# A nanobody against a TPR repeat protein

The target is a tetratricopeptide TPR_2 repeat protein from Nostocales.

Target sequence: MIKYEQGDKETAIKQWQKAMKIDNKSAEPILALAVALYTKGEQQQAYQLAETALKLDKNFADTNFLKKNLWGDKIIADTQKLLSTPKMKTLLSQLR

Starting nanobody binder, numbered sequentially along the chain: EVQLVESGGGLVQAGGSLRLSCVASGIDVEDSLLAWYRQPPGNERDWVATIVISVIVYADSVKGRFTVSRDNAKNTLYLQMNSLEPEDTATYYCWDFQNDIWGQGTLVTVSS

Modelled complex:
């Protein structure tokens, strides 16, 4: 998370890919990667990766849960932007 | 230094199948975020599918018909396309996100 908060998205993405290799069922690095892709304009990929992450653990849609997992303010704000899109609201409604 | 080379395109009738290959050098497909895109004639490139580590995601228009896989020993990414429709006619590209490198593309033509 530190590299993302400093604006170094490329390094942050590499770190999340490594985390996924260690635990490929962890929602946290998948959602973080989706958020980073969204901010770089890769919206369709971001939507599908975020859906995948939230199917693994829906708690990551909750801002307070992200804070408890030590997510920084910048990535939390970007996560809120992604999850508030019409596409994500539709996808999240289908997870119920 | 990073290079992606697509192959396997061709002419196929609607309802048919085709498998595309993307051979990589300068990266390891196992550790990379790689995607398939396609560019229909006269249109912009559209995202098709992405693979990152063990996670694979698809565009809605191809879900259930297209499958991504990779062969790490051959450093190759595959796109298996089934139940092809004329709308799938496009030049298909593989893309390496981290280096922003595209292959040259391979043309798929689906006739009705």
């Amino acid at each position: 998370m530190i590299k993302y908060e400093q604006g170094d998205k490329e390094t942050a993405i590499k770190q999340w890919q490594k985390a996924m290799k260690i635990d490929n069922k962890s929602a946290e690095p998948i959602l973080a990667l989706a958020v980073a892709l969204y901010t770089k304009g890769e919206q369709q990929q971001a939507y599908q990766l975020a859906e995948t992450a939230l199917k693994l653990d829906k708690n990551f849609a909750d801002t307070n849960f992200l804070k408890k997992n030590l997510w920084g303010d910048k990535i939390i704000a970007d996560t809120q932007k992604l999850l508030s899109t019409p596409k994500m609201k539709t996808l999240l409604s289908q997870l119920r | 230094e990073v290079q992606l080379v697509e192959s396997g395109g061709g002419l196929v009738q609607a309802g048919g199948s085709l498998r595309l290959s993307c051979v990589a050098s300068g990266i390891d497909v196992e550790d990379s975020l790689l995607a398939w895109y396609r560019q229909p004639p006269g249109n912009e490139r559209d995202w098709v599918a992405t693979i990152v580590i063990s996670v694979i995601v698809y565009a809605d228009s191809v879900k259930g018909r297209f499958t991504v896989s990779r062969d790490n020993a051959k450093n190759t990414l595959y796109l298996q396309m089934n139940s092809l429709e004329p709308e799938d006619t496009a030049t298909y590209y593989c893309w390496d996100f981290q280096n922003d490198i595209w292959g040259q593309g391979t043309l798929v033509t689906v006739s009705s």

Every structure and every effect on binding described here comes from computation rather than experiment.

## The loops facing target M20 and L37

Round 1 makes the binder mutations S54G+F97L. In CDR2, S54 rests against target N24; in CDR3, F97 lies across target I13, L37 and K40. The pair is computed to be unfavorable, and the starting design remains the parent sequence. L97 keeps target L37 and K40 but loses I13, G54 only grazes N24, and binder V55 leaves target M20. Smaller side chains probably cover less surface, though neither mutation can be singled out.

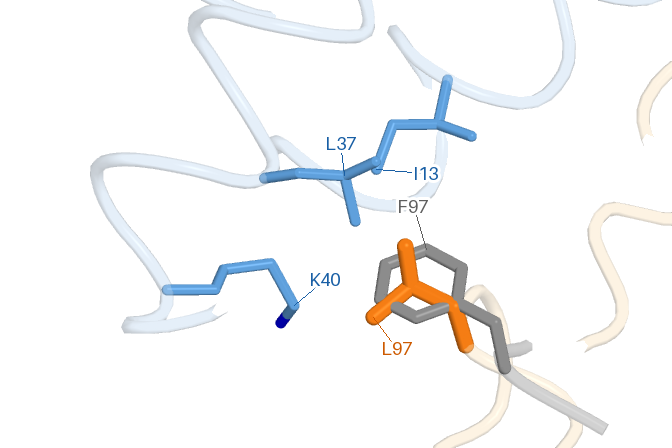
F97L near target I13, L37 and K40, with the old side chain gray, the new one orange and target residues blue. In every panel, a dashed line is a polar contact in that particular model; the text follows the consensus of the predictions, so the two can differ.

Round 2 tries I53L, at a CDR2 residue that leans on target M20 and K21. The computed effect is neutral, so the parent sequence stays. Leucine reaches the same partners, while other contacts are gained and lost around it. Either isomer seems able to cover the methionine and the hydrocarbon stem of the lysine.

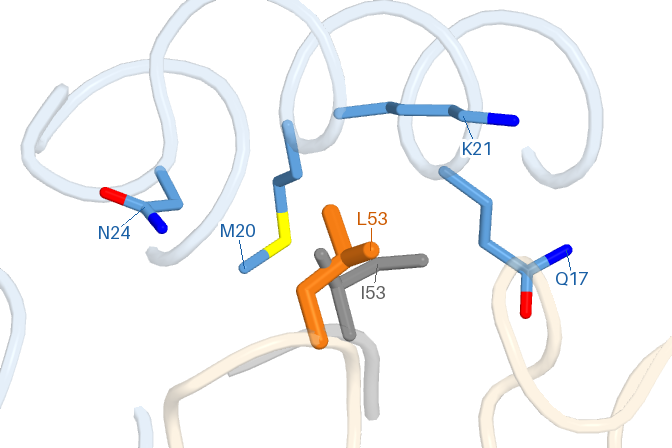
I53L among target Q17, M20, K21 and N24.

Round 3 combines D31E+L33M+F97W. In CDR1, D31 forms a salt bridge with target K21 and binder L33 touches target L37; F97 still spans target I13, L37 and K40. The set is computed to make little difference and is not kept. E31 preserves the salt bridge, W97 has the same partners as phenylalanine, and M33 adds target L33. Each mutation conserves chemical character, and the extra bulk brings no evident net benefit.

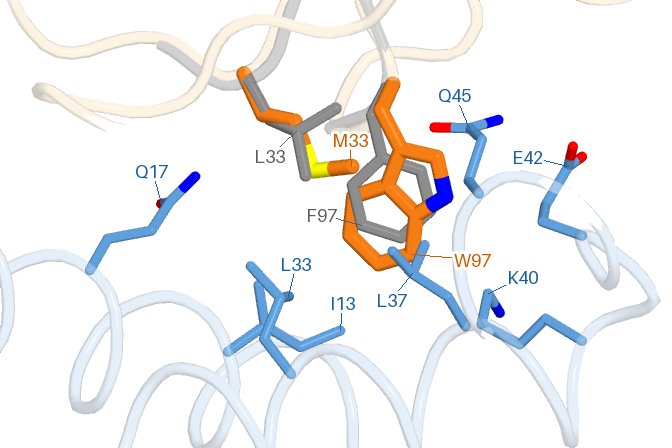
F97W and L33M near target I13, L33, L37 and K40.

Round 4 introduces F97N+Q98D in CDR3, replacing the ring that covers target I13, L37 and K40 and the glutamine that lies against target K14. This pair is computed to be favorable and enters the parent sequence. N97 trades the ring's packing for a hydrogen bond to target K40. D98 stays against target K14 and adds a hydrogen bond to Q17. Polar groups, including a negative charge near lysines, plausibly suit this patch, but the round does not separate the two contributions.

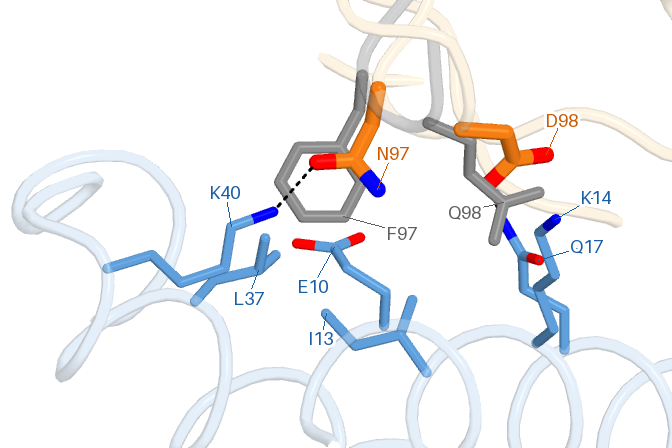
F97N and Q98D near target I13, K14, Q17, L37 and K40.

## The rim of the interface and the Q17 region

Round 5 tests Y58Q, where the CDR2 tyrosine only brushes target Q48. The mutation is computed to be neutral and is set aside. Glutamine makes the same marginal contact, suggesting that the ring contributes little.

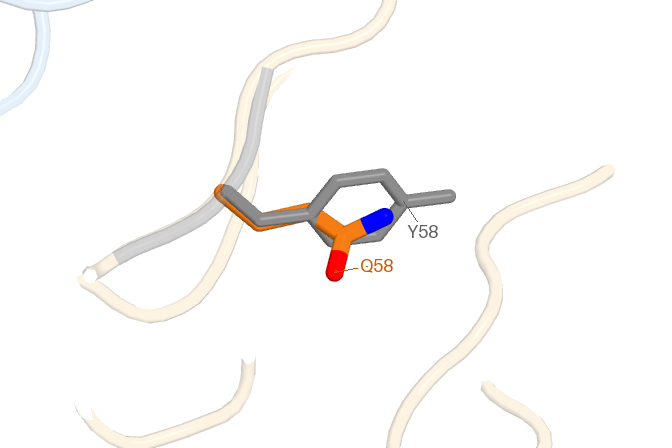
Y58Q, with no target residue close enough to be drawn.

In round 6, I56T alters a CDR2 residue with no consistent partner on the target. The computed result matches that of the parent sequence, which stands. Threonine finds no partner either. Although binder V55 and V57 both meet the target, the side chain between them apparently points elsewhere.

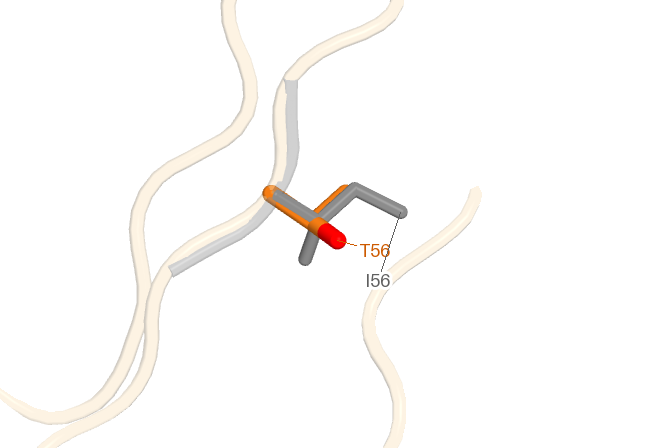
I56T, with no target residue within drawing range.

Round 7 pairs I56T+D98I. I56 has no regular contact, whereas D98 touches target K14 and hydrogen bonds to Q17. The combination is computed to be unfavorable and is dropped. I98 lies against target I13 and K14 but cannot hydrogen bond through its side chain, and binder N97 loses its bond to target K40. Because I56T alone is neutral, D98I is the likely cause. The new nonpolar contact apparently fails to replace the aspartate's charge and hydrogen bond.

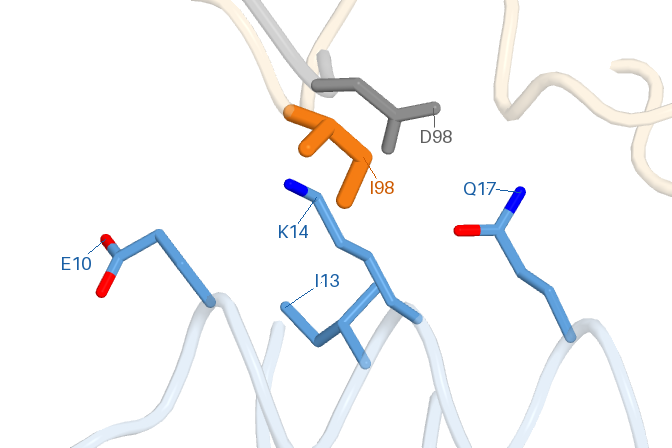
D98I beside target E10, I13, K14 and Q17.

Round 8 makes D28T at a CDR1 position that has no lasting contact with the target. It is computed to have no appreciable effect, and the parent sequence is unchanged. T28 also stays clear, so this charge probably lies too far away to matter.

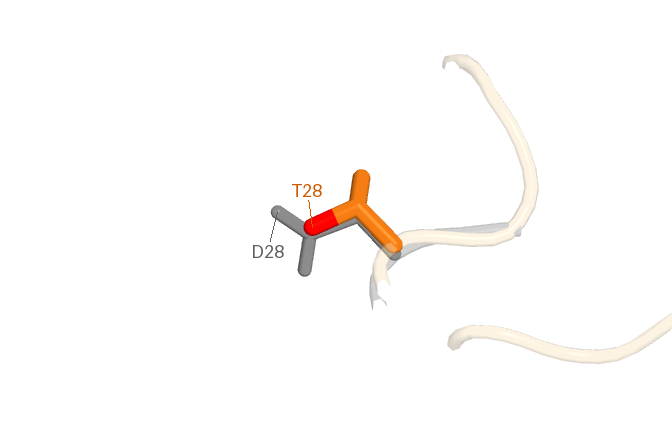
D28T, with no target residue near enough to appear.

Round 9 applies S32N+V52L. S32 in CDR1 skims target Q17, and V52 in CDR2 sits against target M20 and L33. Computed to be strongly unfavorable, the pair is discarded. N32 has no stable partner, and L52 touches target Q17 and M20 but no longer L33. Binder L33 also loses target L33, while binder N97 and D98 lose target K40 and K14, respectively. The longer leucine may fit poorly where valine nestles, shifting the other loops, though S32N could share responsibility.

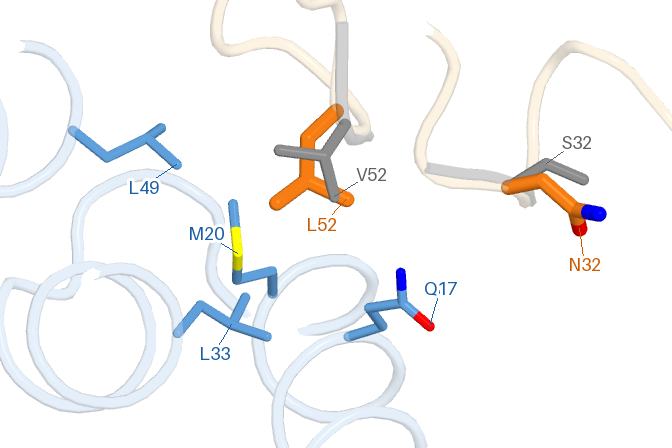
V52L and S32N near target Q17, M20, L33 and L49.

## The charged sites at target E42 and K21

Round 10 brings together D28T+Y58Q+W95R. D28 is away from the target, Y58 grazes target Q48, and W95 in CDR3 now makes only glancing contact with target E42 and Q45. The three are computed to be favorable, and all join the parent sequence. R95 forms a salt bridge with target E42, while T28 and Q58 remain peripheral. Binder V52 gains target Q17, and N97 loses its bond to target K40. Since the other two mutations are individually neutral, the gain most likely comes from placing a positive charge beside the glutamate.

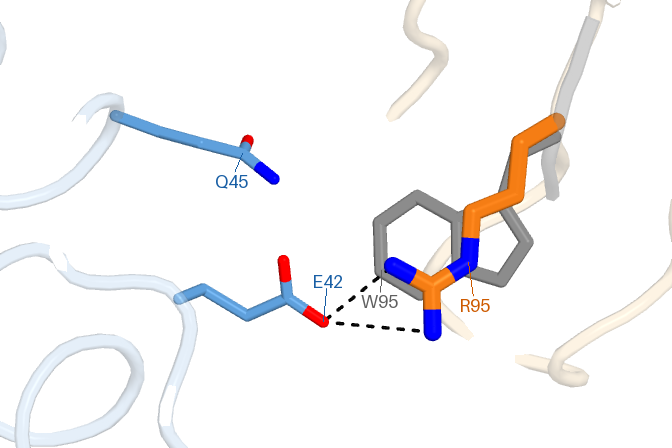
W95R next to target E42 and Q45.

Round 11 examines D31N, which removes the charge from the binder's salt bridge with target K21. The change is computed to be neutral and is not adopted. N31 hydrogen bonds to the same lysine. An uncharged polar partner seems sufficient here, perhaps because water weakens an exposed ion pair.

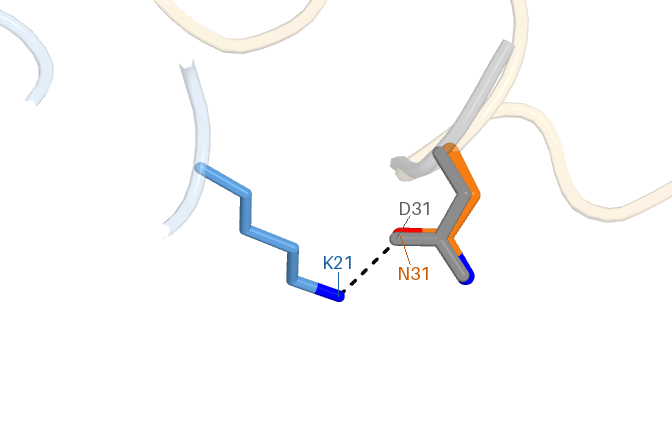
D31N beside target K21.

Round 12 tries S32Y+R95L. S32 is at the fringe of target Q17, and R95 is paired with target E42. The outcome is computed to be unfavorable, leaving the parent sequence in place. Y32 merely brushes target K14, and L95 has no dependable contact, although binder N97 gains a hydrogen bond to target Q45. Loss of the salt bridge is a plausible explanation, but the tyrosine's effect is not isolated.

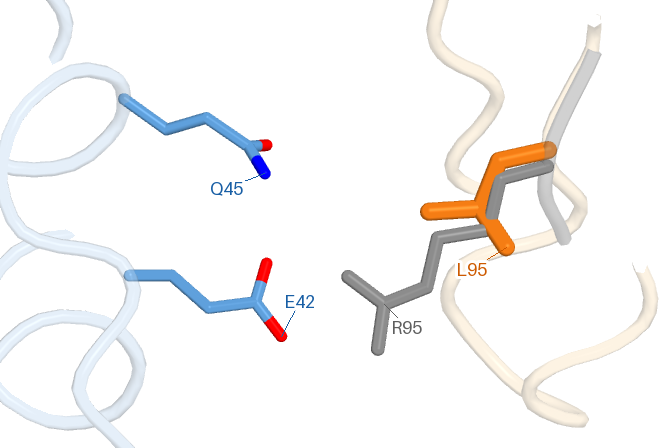
R95L near target E42 and Q45.

In round 13, D31F+D98S replaces the aspartates that pair with target K21 and hydrogen bond to target Q17, respectively. This too is computed to be unfavorable and is not retained. F31 lies against target K21, with its backbone bonded to Q17, and S98 touches target K14 and keeps the Q17 hydrogen bond. Binder L33 and V52 both lose target L33. That lost packing, or the removal of negative charge near the lysines, may explain the result; the mutations cannot be weighed separately.

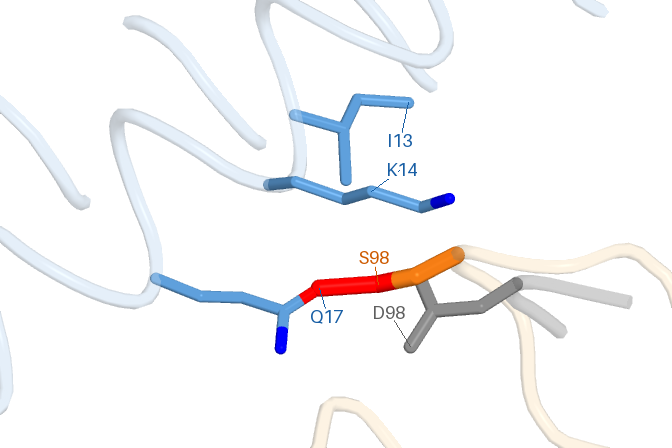
D98S near target I13, K14 and Q17.

## The surface around target Q45

Round 14 makes V57K+Q58F in CDR2. V57 nestles against target Q48 and L49, while Q58 hardly reaches Q48. The pair is computed to be highly unfavorable and is rejected. The model no longer places the binder reliably, so no new contacts can be described. Position 58 accepts either tyrosine or glutamine, which casts suspicion on the long, charged lysine at a site suited to valine.

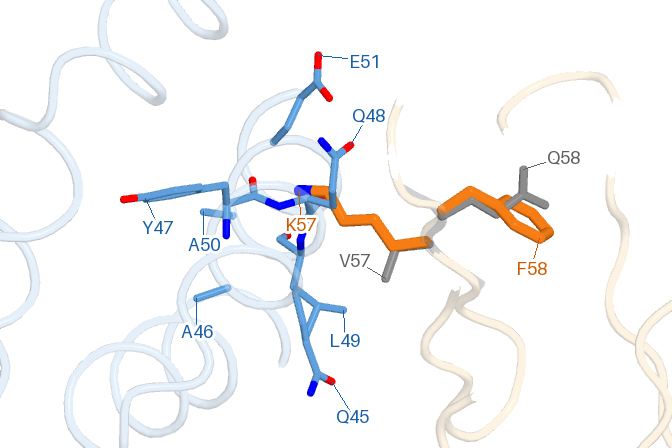
V57K and Q58F laid onto the earlier design's pose, near target Q45, Q48 and L49.

Round 15 tests L33F+V57R. Binder L33 touches target L33 and L37, and V57 meets target Q48 and L49. A large unfavorable effect is computed, and the parent sequence stays. The binding arrangement is again uncertain. As in round 14, a long cation replaces V57, suggesting that this site tolerates such residues poorly. The rigid phenylalanine could also crowd the target's leucines, and neither mutation is tested alone.

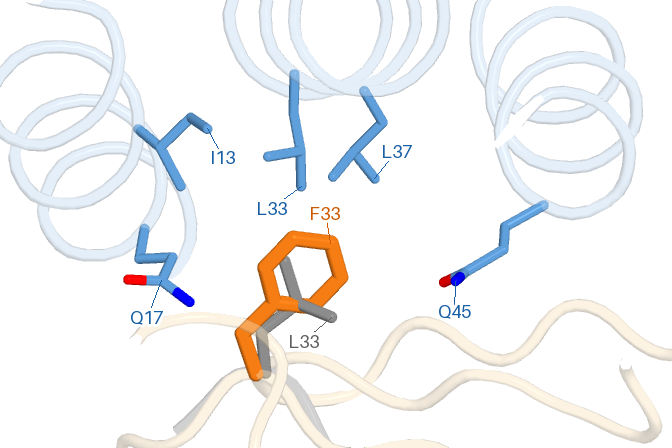
L33F laid onto the earlier design's pose, near target I13, Q17, L33, L37 and Q45.

Round 16 reverses a charge with R95E, at the binder's salt bridge to target E42. This single mutation is computed to be strongly unfavorable and is abandoned. No trustworthy model of the complex emerges. Repulsion between the two glutamates is the natural inference, consistent with arginine being preferred and uncharged tryptophan and leucine still allowing a defined complex.

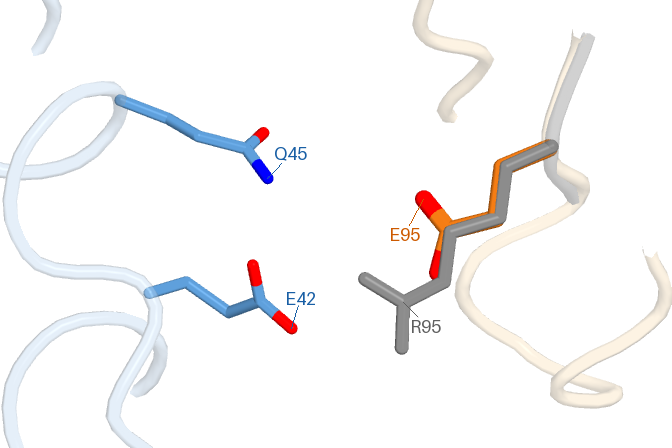
R95E laid onto the earlier design's pose, beside target E42 and Q45.

Round 17 tries N97L. By now, binder N97 has only slight contact with target E42 and Q45. The mutation is computed to be favorable and becomes part of the parent sequence. L97 rests against target E42, possibly covering its hydrocarbon stem beside the R95 salt bridge. Leucine also appears here in the unfavorable round 1, but there it replaces phenylalanine, accompanies S54G and has different neighbors. Its value probably depends on that context.

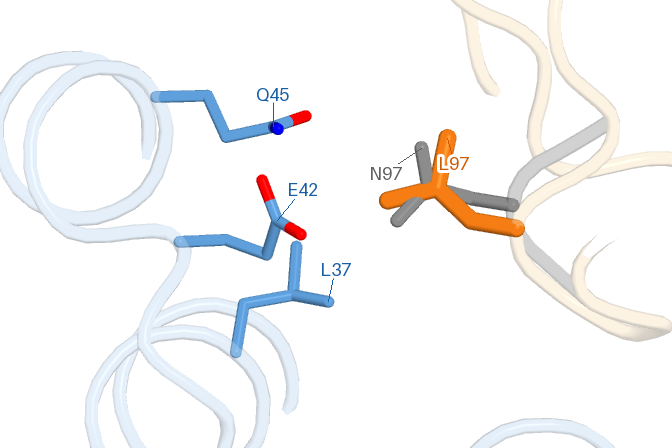
N97L among target L37, E42 and Q45.

Round 18 combines D31N+A35P in CDR1. D31 pairs with target K21 and bonds to Q17 through its backbone, while A35 just reaches target Q45. The pair is computed to be unfavorable and is not carried forward. N31 hydrogen bonds to target K21, and P35 presses against Q45. Despite gains elsewhere, binder Y37 loses its hydrogen bond to target Q45 and D98 its bond to Q17. D31N is neutral in an earlier parent sequence, so proline is the likelier cause, perhaps by distorting the strand leading to Y37.

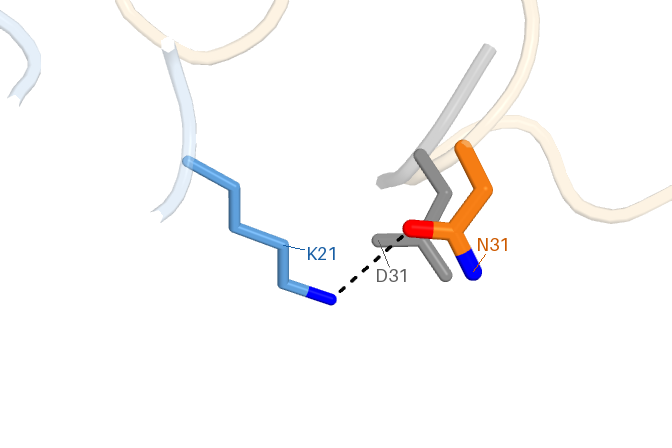
D31N facing target K21.

## What the target asks of a binder

The best design is the one from round 17, carrying D28T+Y58Q+W95R+F97L+Q98D. It is computed to be much more favorable than the start, with a confidently modelled interface.

Final sequence: EVQLVESGGGLVQAGGSLRLSCVASGITVEDSLLAWYRQPPGNERDWVATIVISVIVQADSVKGRFTVSRDNAKNTLYLQMNSLEPEDTATYYCRDLDNDIWGQGTLVTVSS

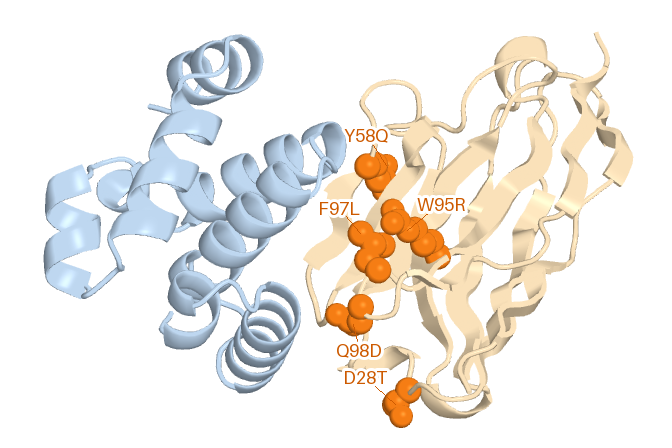
The final complex, with the target pale blue, the binder pale orange and side chains that differ from the start as orange spheres.

The predictions favor a nonpolar CDR2 surface bordered by well-matched polar groups. Binder V52, I53 and V55 gather around target M20, with V52 also reaching target L33, while V57 meets target Q48 and L49. Compact aliphatic side chains appear to suit this surface, and leucine serves as well as isoleucine at 53.

In CDR3, the predictions favor arginine at 95 opposite target E42, leucine beside it at 97, and aspartate at 98 for target Q17. Position 31 in CDR1 can meet target K21 with either aspartate or asparagine. Binder positions 28, 56 and 58 are indifferent to the single mutations tried.

The rest of the modelled interface comes from residues that are never varied, so their preferences are untested. Binder Y37 hydrogen bonds to target E42 and Q45, T50 to Q45 and K63 to Q48. Binder W47 covers target Q44, Q45 and Q48, and D60 pairs with target K87.

The clearest thing to avoid is a negative charge at binder position 95. With less certainty, because they are tested only in combinations, the predictions also disfavor long cations at 57, a larger residue at 52, a nonpolar one at 98 and proline at 35.